Fitting an antibody to a bacterial PepSY domain

The antibody covers a stretch of beta strands on a bacterial PepSY domain-containing protein, along with neighboring helices and loops. This surface mixes hydrophobic patches, charged side chains and exposed backbone. All structures and binding effects described here come from computer modelling, not from measurement.

Target sequence: MRLVWLVIAMWGMMGAASAQSATAALQNCLPPREMQEAVASKGVVAPAMAVMTARRQVPNADVVRANLCRSSDTLVYVIMALQKDGRIVQVMIDGSTGRVKSVH

Starting antibody Fv: VH: QVQLVQSGAEVKKPGSSVKVSCKASGYTFTDYLINWVRQAPGQGLEYLGIISSRSGSTNYNEKFKGRVTITADKSTSTAYMELSSLRSEDTAVYYCARERRIDVFEDPAFSVWGQGTMVTVSS VL: DVVMTQSPLSLPVTLGQPASISCRSSQSLLKSNGFTFLYWFQQRPGQSPRRLIYQISNRASGVPDRFSGSGSGTDFTLKISRVEAEDVGVYYCMQLDISNITFGQGTKLEIK

In silico complex, binder last:
């Protein structure tokens, strides 16, 4: 158990370029009021546009989780889509540009 | 106004199956997910699985995969949970709960619960 | 599986005094995908569970402001600033991932 923790910590540090960047970039997700303020100030694209973008990436799936989360100095939509076979696909979308950052 | 009304209590023998219904009213059934959880007497809550009322897509707790089947009937706005190969450990109150609204950012997850269905498994 | 461990399991409190319930996860709920879905529920005797807090710190509609949630990573706390008689019941934390939903074992709050 302790050796597994040390290995995970070392892996996290040694493999940091991609995995720790993603982890460090996603801090807290905004509560509804703060998200509404970000949308109203036009700091991010509309939530409906982010959902539509995610549905284009994952056709015939239902968006079942959606948050707006901090990523360093930016906001990122994090969207989870449930596919027909029960699999979950994650789509990350840049809040300011509406461009897809990742699909997993 | 928004309600989930479940079927009545059941007494079952080991090895049999039970199917619990959950009828939704006061909202658009196909806009939401439905969760199923259970609570053994004097114990905590345990998740069984989820269904999209829109697509019928499901995701199950691995512990129950192979024994649990969750379905939805759009025409009656009713979700069902069937548990097979019943054991005495399956004695519990079974709840349905409305999950997140599909394709939107609102988080009403677990904001509406059914009244519970007691299932007793005894010889 | 993410195991949620609550403490204490039994919490006798004097009316008007604060109460605090801890919930600890076996894995960080701040995953590489950024999701941290931690919920608190209240179950009064003989009733279905009721959502109190969603996403760590957001109070659900109709929940008094004496309830607050906080935490990050693996450690989460529900606080009641001033316990009232209606607060008697069992409190559960829950981590929510679409494929892996787990609950704490519950904390029974009683007035002493």

Numbering is sequential along each chain, not by an antibody scheme. At the start, heavy-chain CDR-H2 surrounds target Asp62, while CDR-H3 forms salt bridges with target Arg55 and Arg65. Each trial mutates the best design so far, called the incumbent.

Trial 1 changes heavy-chain Ser52 to Tyr, heavy-chain Ile102 to Trp and light-chain Ile98 to Asp. Computed binding goes down sharply. The variant cannot be placed reliably, so its contacts are unknown. The aromatic rings may crowd target Asp62, which both old heavy-chain residues touch, and Asp98 puts a charge where isoleucine rests against target Val64 and Ile88.

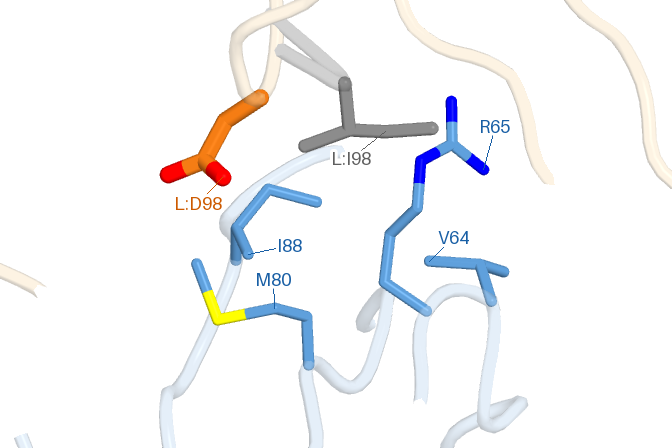
Light-chain Ile98 to Asp, overlaid on the earlier pose near target Val64 and Ile88, with the old side chain gray, the new orange and target residues blue. Dashes in these pictures mark polar contacts in a single prediction; the discussion ignores those that don't recur across predictions.

Trial 2 combines heavy-chain Ser55 to Met and Asn59 to Ser with light-chain Phe37 to Gly. It is predicted to bind worse. Met55 gains packing and a backbone hydrogen bond but gives up the bond to target Asp62, Ser59 loses the one to target Gly86, and Gly37 has no ring to lay against target Asn67. The antibody also shifts.

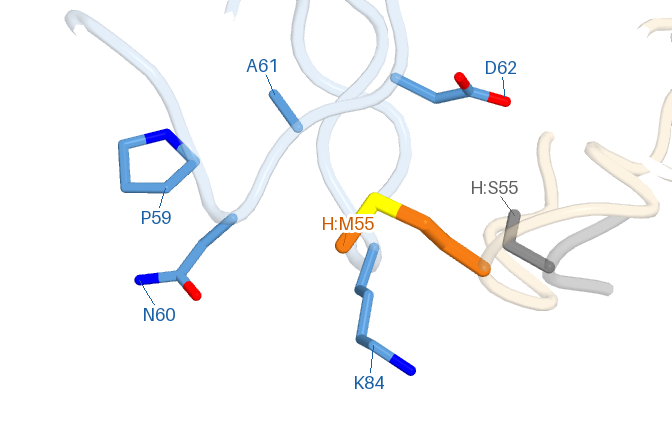
Heavy-chain Ser55 to Met beside target Asn60, Ala61, Asp62 and Lys84.

Trial 3 mutates heavy-chain Arg54 to His, Thr58 to Gln and Arg100 to Asp, and is inferior by the score. His54 loses the salt bridge to target Asp62. Asp100 drops the hydrogen bond to target Ala66 without pairing with target Arg65. In the altered pose, heavy-chain Asp103 also loses its salt bridge to target Arg55.

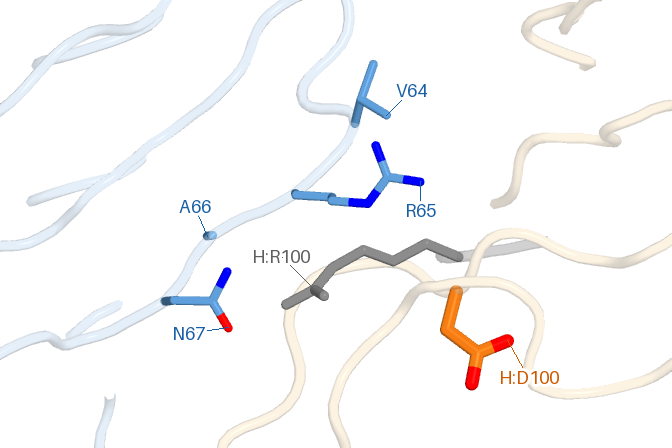
Heavy-chain Arg100 to Asp beside target Val64, Arg65 and Ala66.

Trial 4 brings heavy-chain Ser57 to Asn and Phe105 to Val, with light-chain Asn58 to Tyr. Computed binding goes up, making this the incumbent. The Asn57 amide adds hydrogen bonds to the target backbone at Asn60 and Leu82. Val105 keeps most of phenylalanine's contacts, including target Met35, Pro47 and Tyr77, while heavy-chain Glu106 gains a backbone hydrogen bond with target Ala66, perhaps because a smaller neighbor lets the loop settle. Tyr58 stays against target Pro31. Together, the gains seem to outweigh losses that include the heavy-chain Arg54 salt bridge.

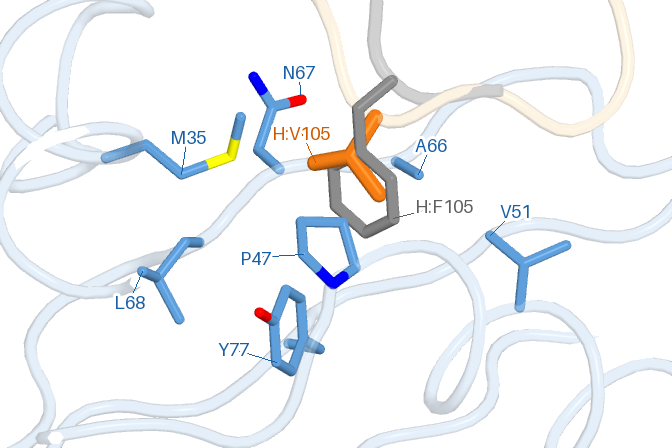
Heavy-chain Phe105 to Val among target Met35, Pro47, Ala66 and Tyr77.

In trial 5, heavy-chain Glu99 to Asp, Arg100 to Gln and Pro108 to Ser give a design that is superior by the score, and all three are kept. Asp99 preserves the salt bridge to target Arg65. Gln100 still lies against target Val64 and Arg65 but carries no positive charge, which plausibly relieves repulsion. Neither residue at heavy-chain position 108 makes a lasting contact.

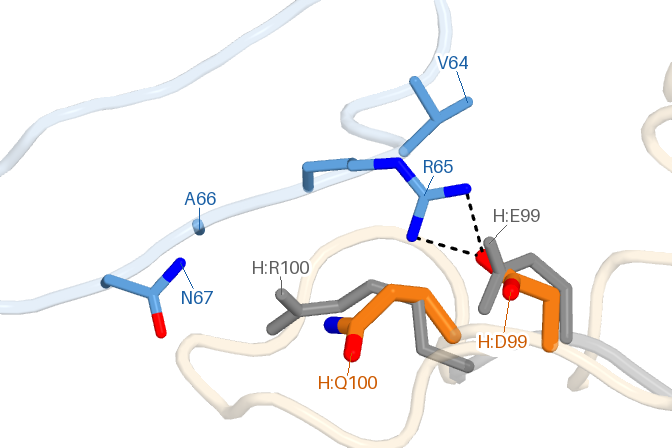
Heavy-chain Arg100 to Gln and Glu99 to Asp near target Val64 and Arg65.

Trial 6 changes heavy-chain Arg54 to Tyr, Thr58 to Lys and Val105 to Tyr. Computed binding goes down. The first two positions remain peripheral. Tyr105 adds a hydrogen bond to the backbone of target Leu68, but the bond between heavy-chain Glu106 and target Ala66 disappears. The larger ring may gain its contact at the expense of the loop's fit.

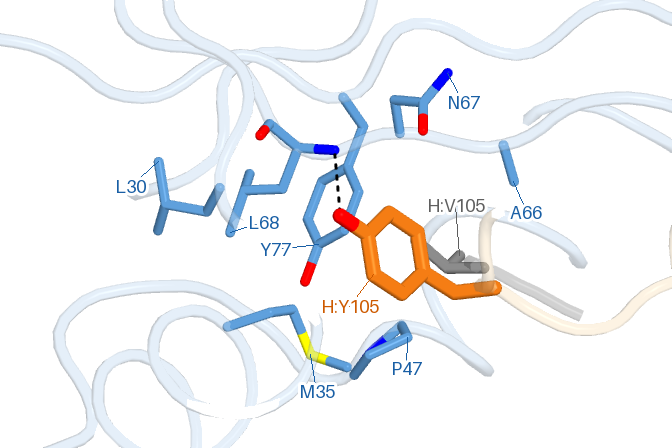
Heavy-chain Val105 to Tyr among target Met35, Leu68 and Tyr77.

Trial 7 joins heavy-chain Arg101 to Ile and Val105 to Ile with light-chain Ile101 to Tyr, and the variant is predicted to bind worse. Heavy-chain position 101 stays marginal, while the new tyrosine hydrogen-bonds to target Arg65. However, the antibody moves, Ile105 trades target Asn67 and Tyr77 for Val51, and the heavy-chain Glu106 backbone bond is lost again. Even a little extra bulk at 105 may be unwelcome.

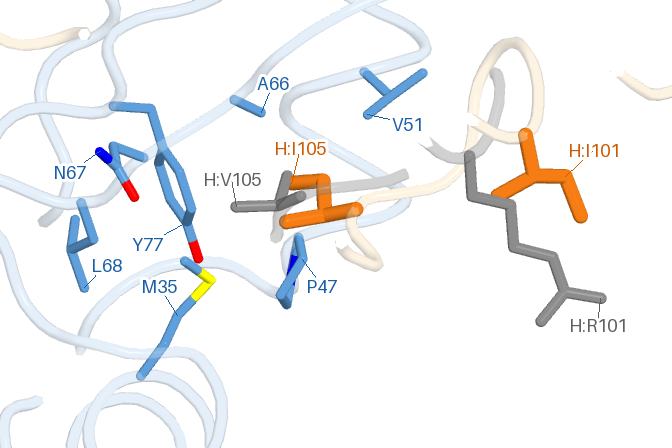
Heavy-chain Val105 to Ile and Arg101 to Ile, with target Met35, Pro47 and Val51.

Trial 8 pairs heavy-chain Ser52 to Phe with light-chain Asn33 to Asp. The result is far inferior by the score. Phenylalanine touches target Asp62 but has no hydroxyl to bond with it, and Asp33 loses the hydrogen bond to target Gln90. Heavy-chain Asn57 and Asp103 each lose a bond to the target backbone too.

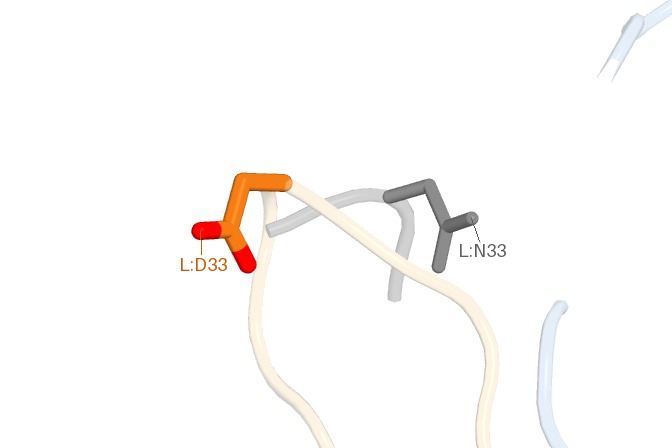
Light-chain Asn33 to Asp, with the old binder overlaid on the new pose and no target residue near enough to draw.

Trial 9 changes heavy-chain Leu33 to Val and Ser53 to Pro. This design is predicted to bind better and becomes the incumbent. The contacts explain little: Val33 still meets target Val64, and position 53 stays clear of the target. Proline may stiffen CDR-H2, where heavy-chain Ser52 now adds packing against target Asp62.

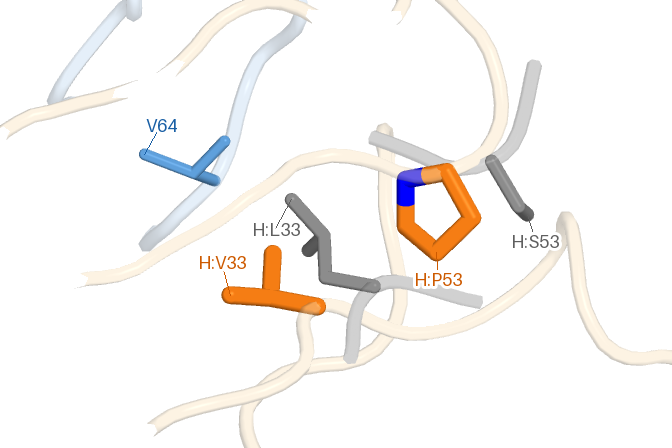
Heavy-chain Leu33 to Val and Ser53 to Pro, with target Val64.

In trial 10, light-chain Tyr58 to Lys and Leu96 to Ile leave computed binding about level, so the incumbent stays. Lys58 keeps a hydrogen bond to the backbone of target Cys29, and Ile96 still touches target Arg65. The lost packing against target Pro31 and Met80 appears to cost little.

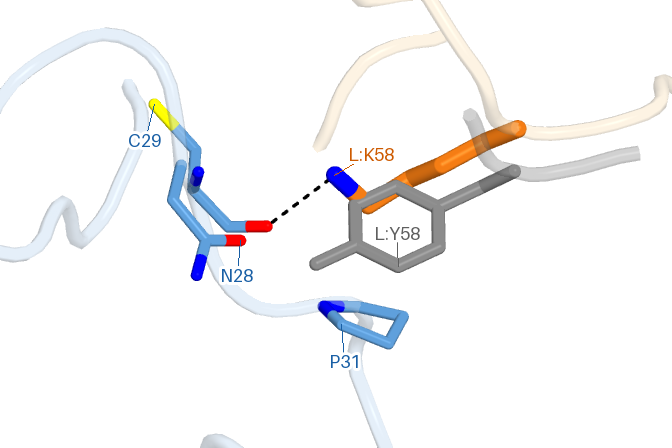
Light-chain Tyr58 to Lys beside target Asn28, Cys29 and Pro31.

Trial 11 mutates heavy-chain Val33 to Ala, Asn57 to Arg and Arg101 to Ala. It is comparable by the score and is not adopted. Arg57 forms a salt bridge with target Asp62, but Ala33 withdraws from target Val64, so gain and loss may cancel. Ala101 only grazes the target, as arginine does.

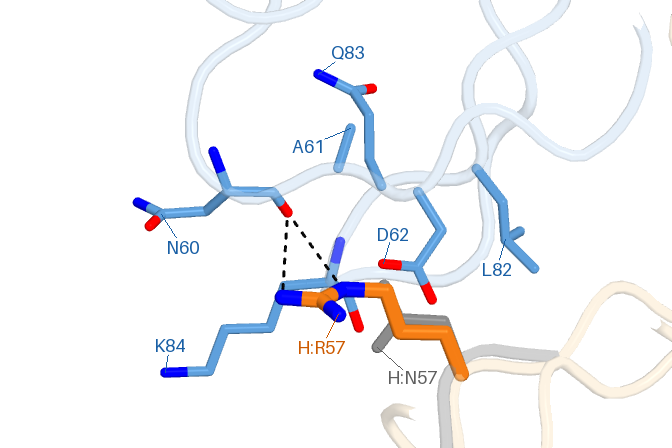
Heavy-chain Asn57 to Arg near target Asn60, Asp62 and Leu82.

Trial 12 pairs heavy-chain Ser52 to Arg with light-chain Leu30 to Ile. Computed binding goes down steeply. Ile30 merely brushes target Gln27. Arg52 makes a salt bridge with target Asp62 but also approaches the positive target Arg55, against which heavy-chain Asp103 no longer packs. Three different large residues at heavy-chain position 52 have now accompanied large losses, suggesting a shortage of room.

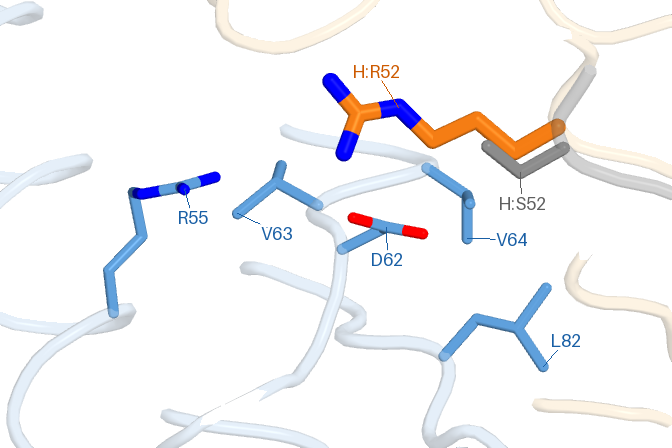
Heavy-chain Ser52 to Arg near target Arg55, Asp62 and Val64.

Trial 13 combines heavy-chain Arg54 to Gln with light-chain Asn33 to Leu and Phe35 to Ser. Predicted binding hardly changes, and the incumbent stands. Gln54 remains peripheral. Leu33 keeps a backbone hydrogen bond to target Gln90 and adds contact with target His104. Ser35 surrenders broad packing, including target Val78 and Met92, and the contacts do not show why this costs so little.

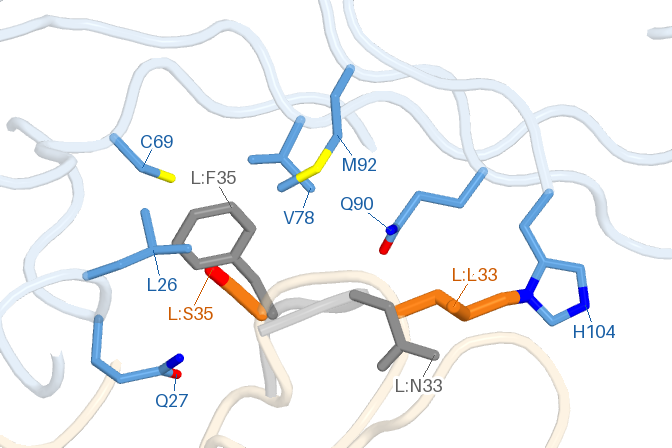
Light-chain Phe35 to Ser and Asn33 to Leu near target Val78, Gln90, Met92 and His104.

Trial 14 changes light-chain Leu30 to Ile, Ile56 to Leu and Tyr58 to Ser. By the score it roughly ties the incumbent, which is retained. Ile30 picks up target Leu26 as Leu56 releases it, and Ser58 loses the bond to target Cys29. Tolerance of Ile30 here points toward heavy-chain Arg52 as the trouble in trial 12.

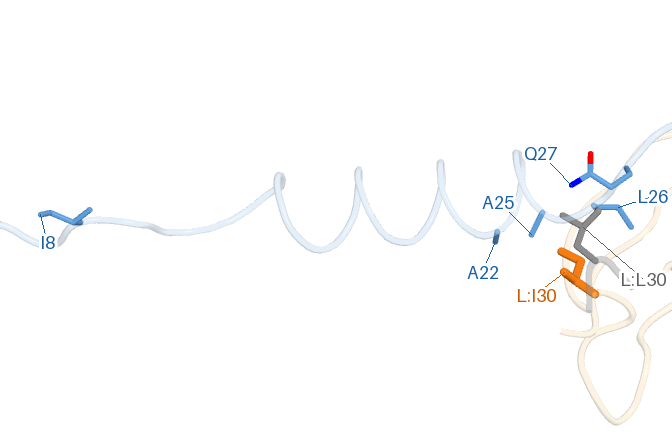
Light-chain Leu30 to Ile near target Leu26 and Gln27.

Trial 15 brings heavy-chain Asn59 to Gln with light-chain Gly34 to Pro and Ile56 to Asn. Computed binding holds steady, and none is kept. Gln59 still meets target Ile88 but loses the hydrogen bond to target Gly86, while neither new light-chain residue holds a contact. The lost interactions appear dispensable.

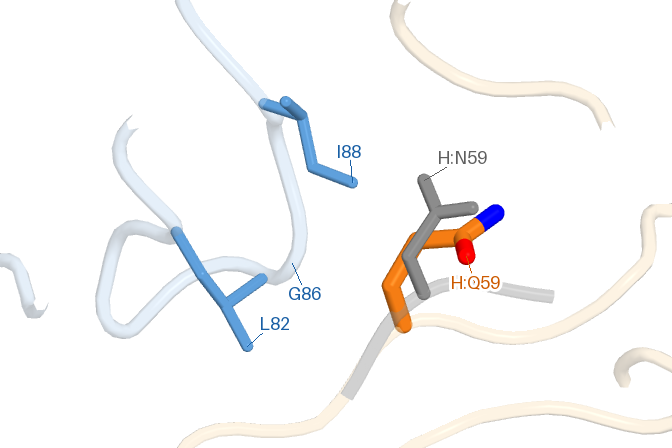
Heavy-chain Asn59 to Gln beside target Leu82, Gly86 and Ile88.

Trial 16 combines heavy-chain Val33 to Leu and Gln100 to Gly with light-chain Tyr58 to Asn. It is predicted to bind about equally well, leaving the incumbent in place. The two restored residues keep their positions' contacts, which hints that their earlier replacements were not the main gains in trials 4 and 9. Gly100 sheds most of glutamine's packing, so neutrality there may matter more than contact.

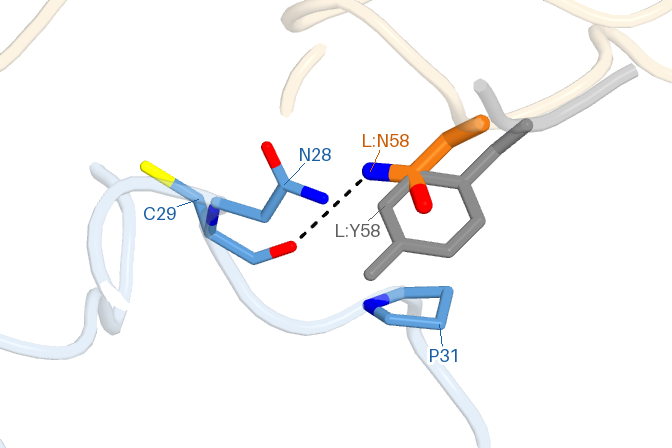
Light-chain Tyr58 to Asn beside target Asn28, Cys29 and Pro31.

The best design overall comes from trial 9 and is predicted to bind far better than the start. It carries heavy-chain Val33, Pro53, Asn57, Asp99, Gln100, Val105 and Ser108, plus light-chain Tyr58.

Final antibody Fv: VH: QVQLVQSGAEVKKPGSSVKVSCKASGYTFTDYVINWVRQAPGQGLEYLGIISPRSGNTNYNEKFKGRVTITADKSTSTAYMELSSLRSEDTAVYYCARDQRIDVVEDSAFSVWGQGTMVTVSS VL: DVVMTQSPLSLPVTLGQPASISCRSSQSLLKSNGFTFLYWFQQRPGQSPRRLIYQISYRASGVPDRFSGSGSGTDFTLKISRVEAEDVGVYYCMQLDISNITFGQGTKLEIK

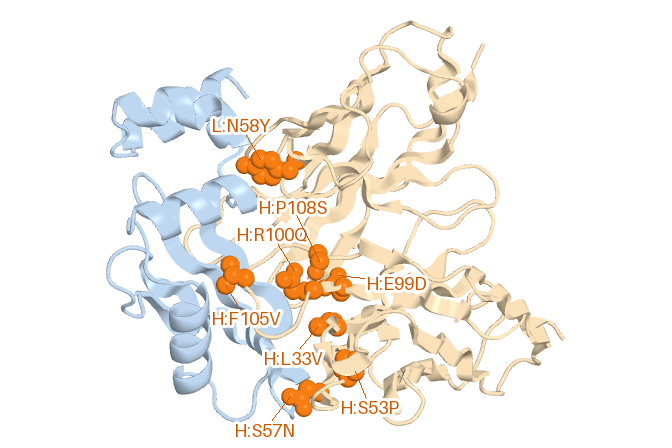
The final complex, with the target pale blue, the binder pale orange and side chains that differ from the start as orange spheres.

The predictions favor small hydrogen-bond donors facing target Asp62, especially heavy-chain Ser52 and, less certainly, Ser55. Nearby, they favor a polar residue at heavy-chain 57 that reaches the target backbone, and possibly proline at 53. In CDR-H3, the preferred design pairs acids at 99 and 103 with target Arg65 and Arg55, keeps 100 neutral, and seats a compact valine at 105 against target Met35, Pro47 and Tyr77, with backbone bonds to target Val63 and Ala66 intact. Light-chain Phe37 and Ile98 supply hydrophobic packing, while light-chain positions 56 and 58 accept varied residues.

Because the mutations come in groups, these single-position preferences are inferences. The predictions argue most consistently against bulk at heavy-chain 52 and 105, and against gaining a new contact at the cost of the backbone bonds that hold CDR-H3 along the target's strand.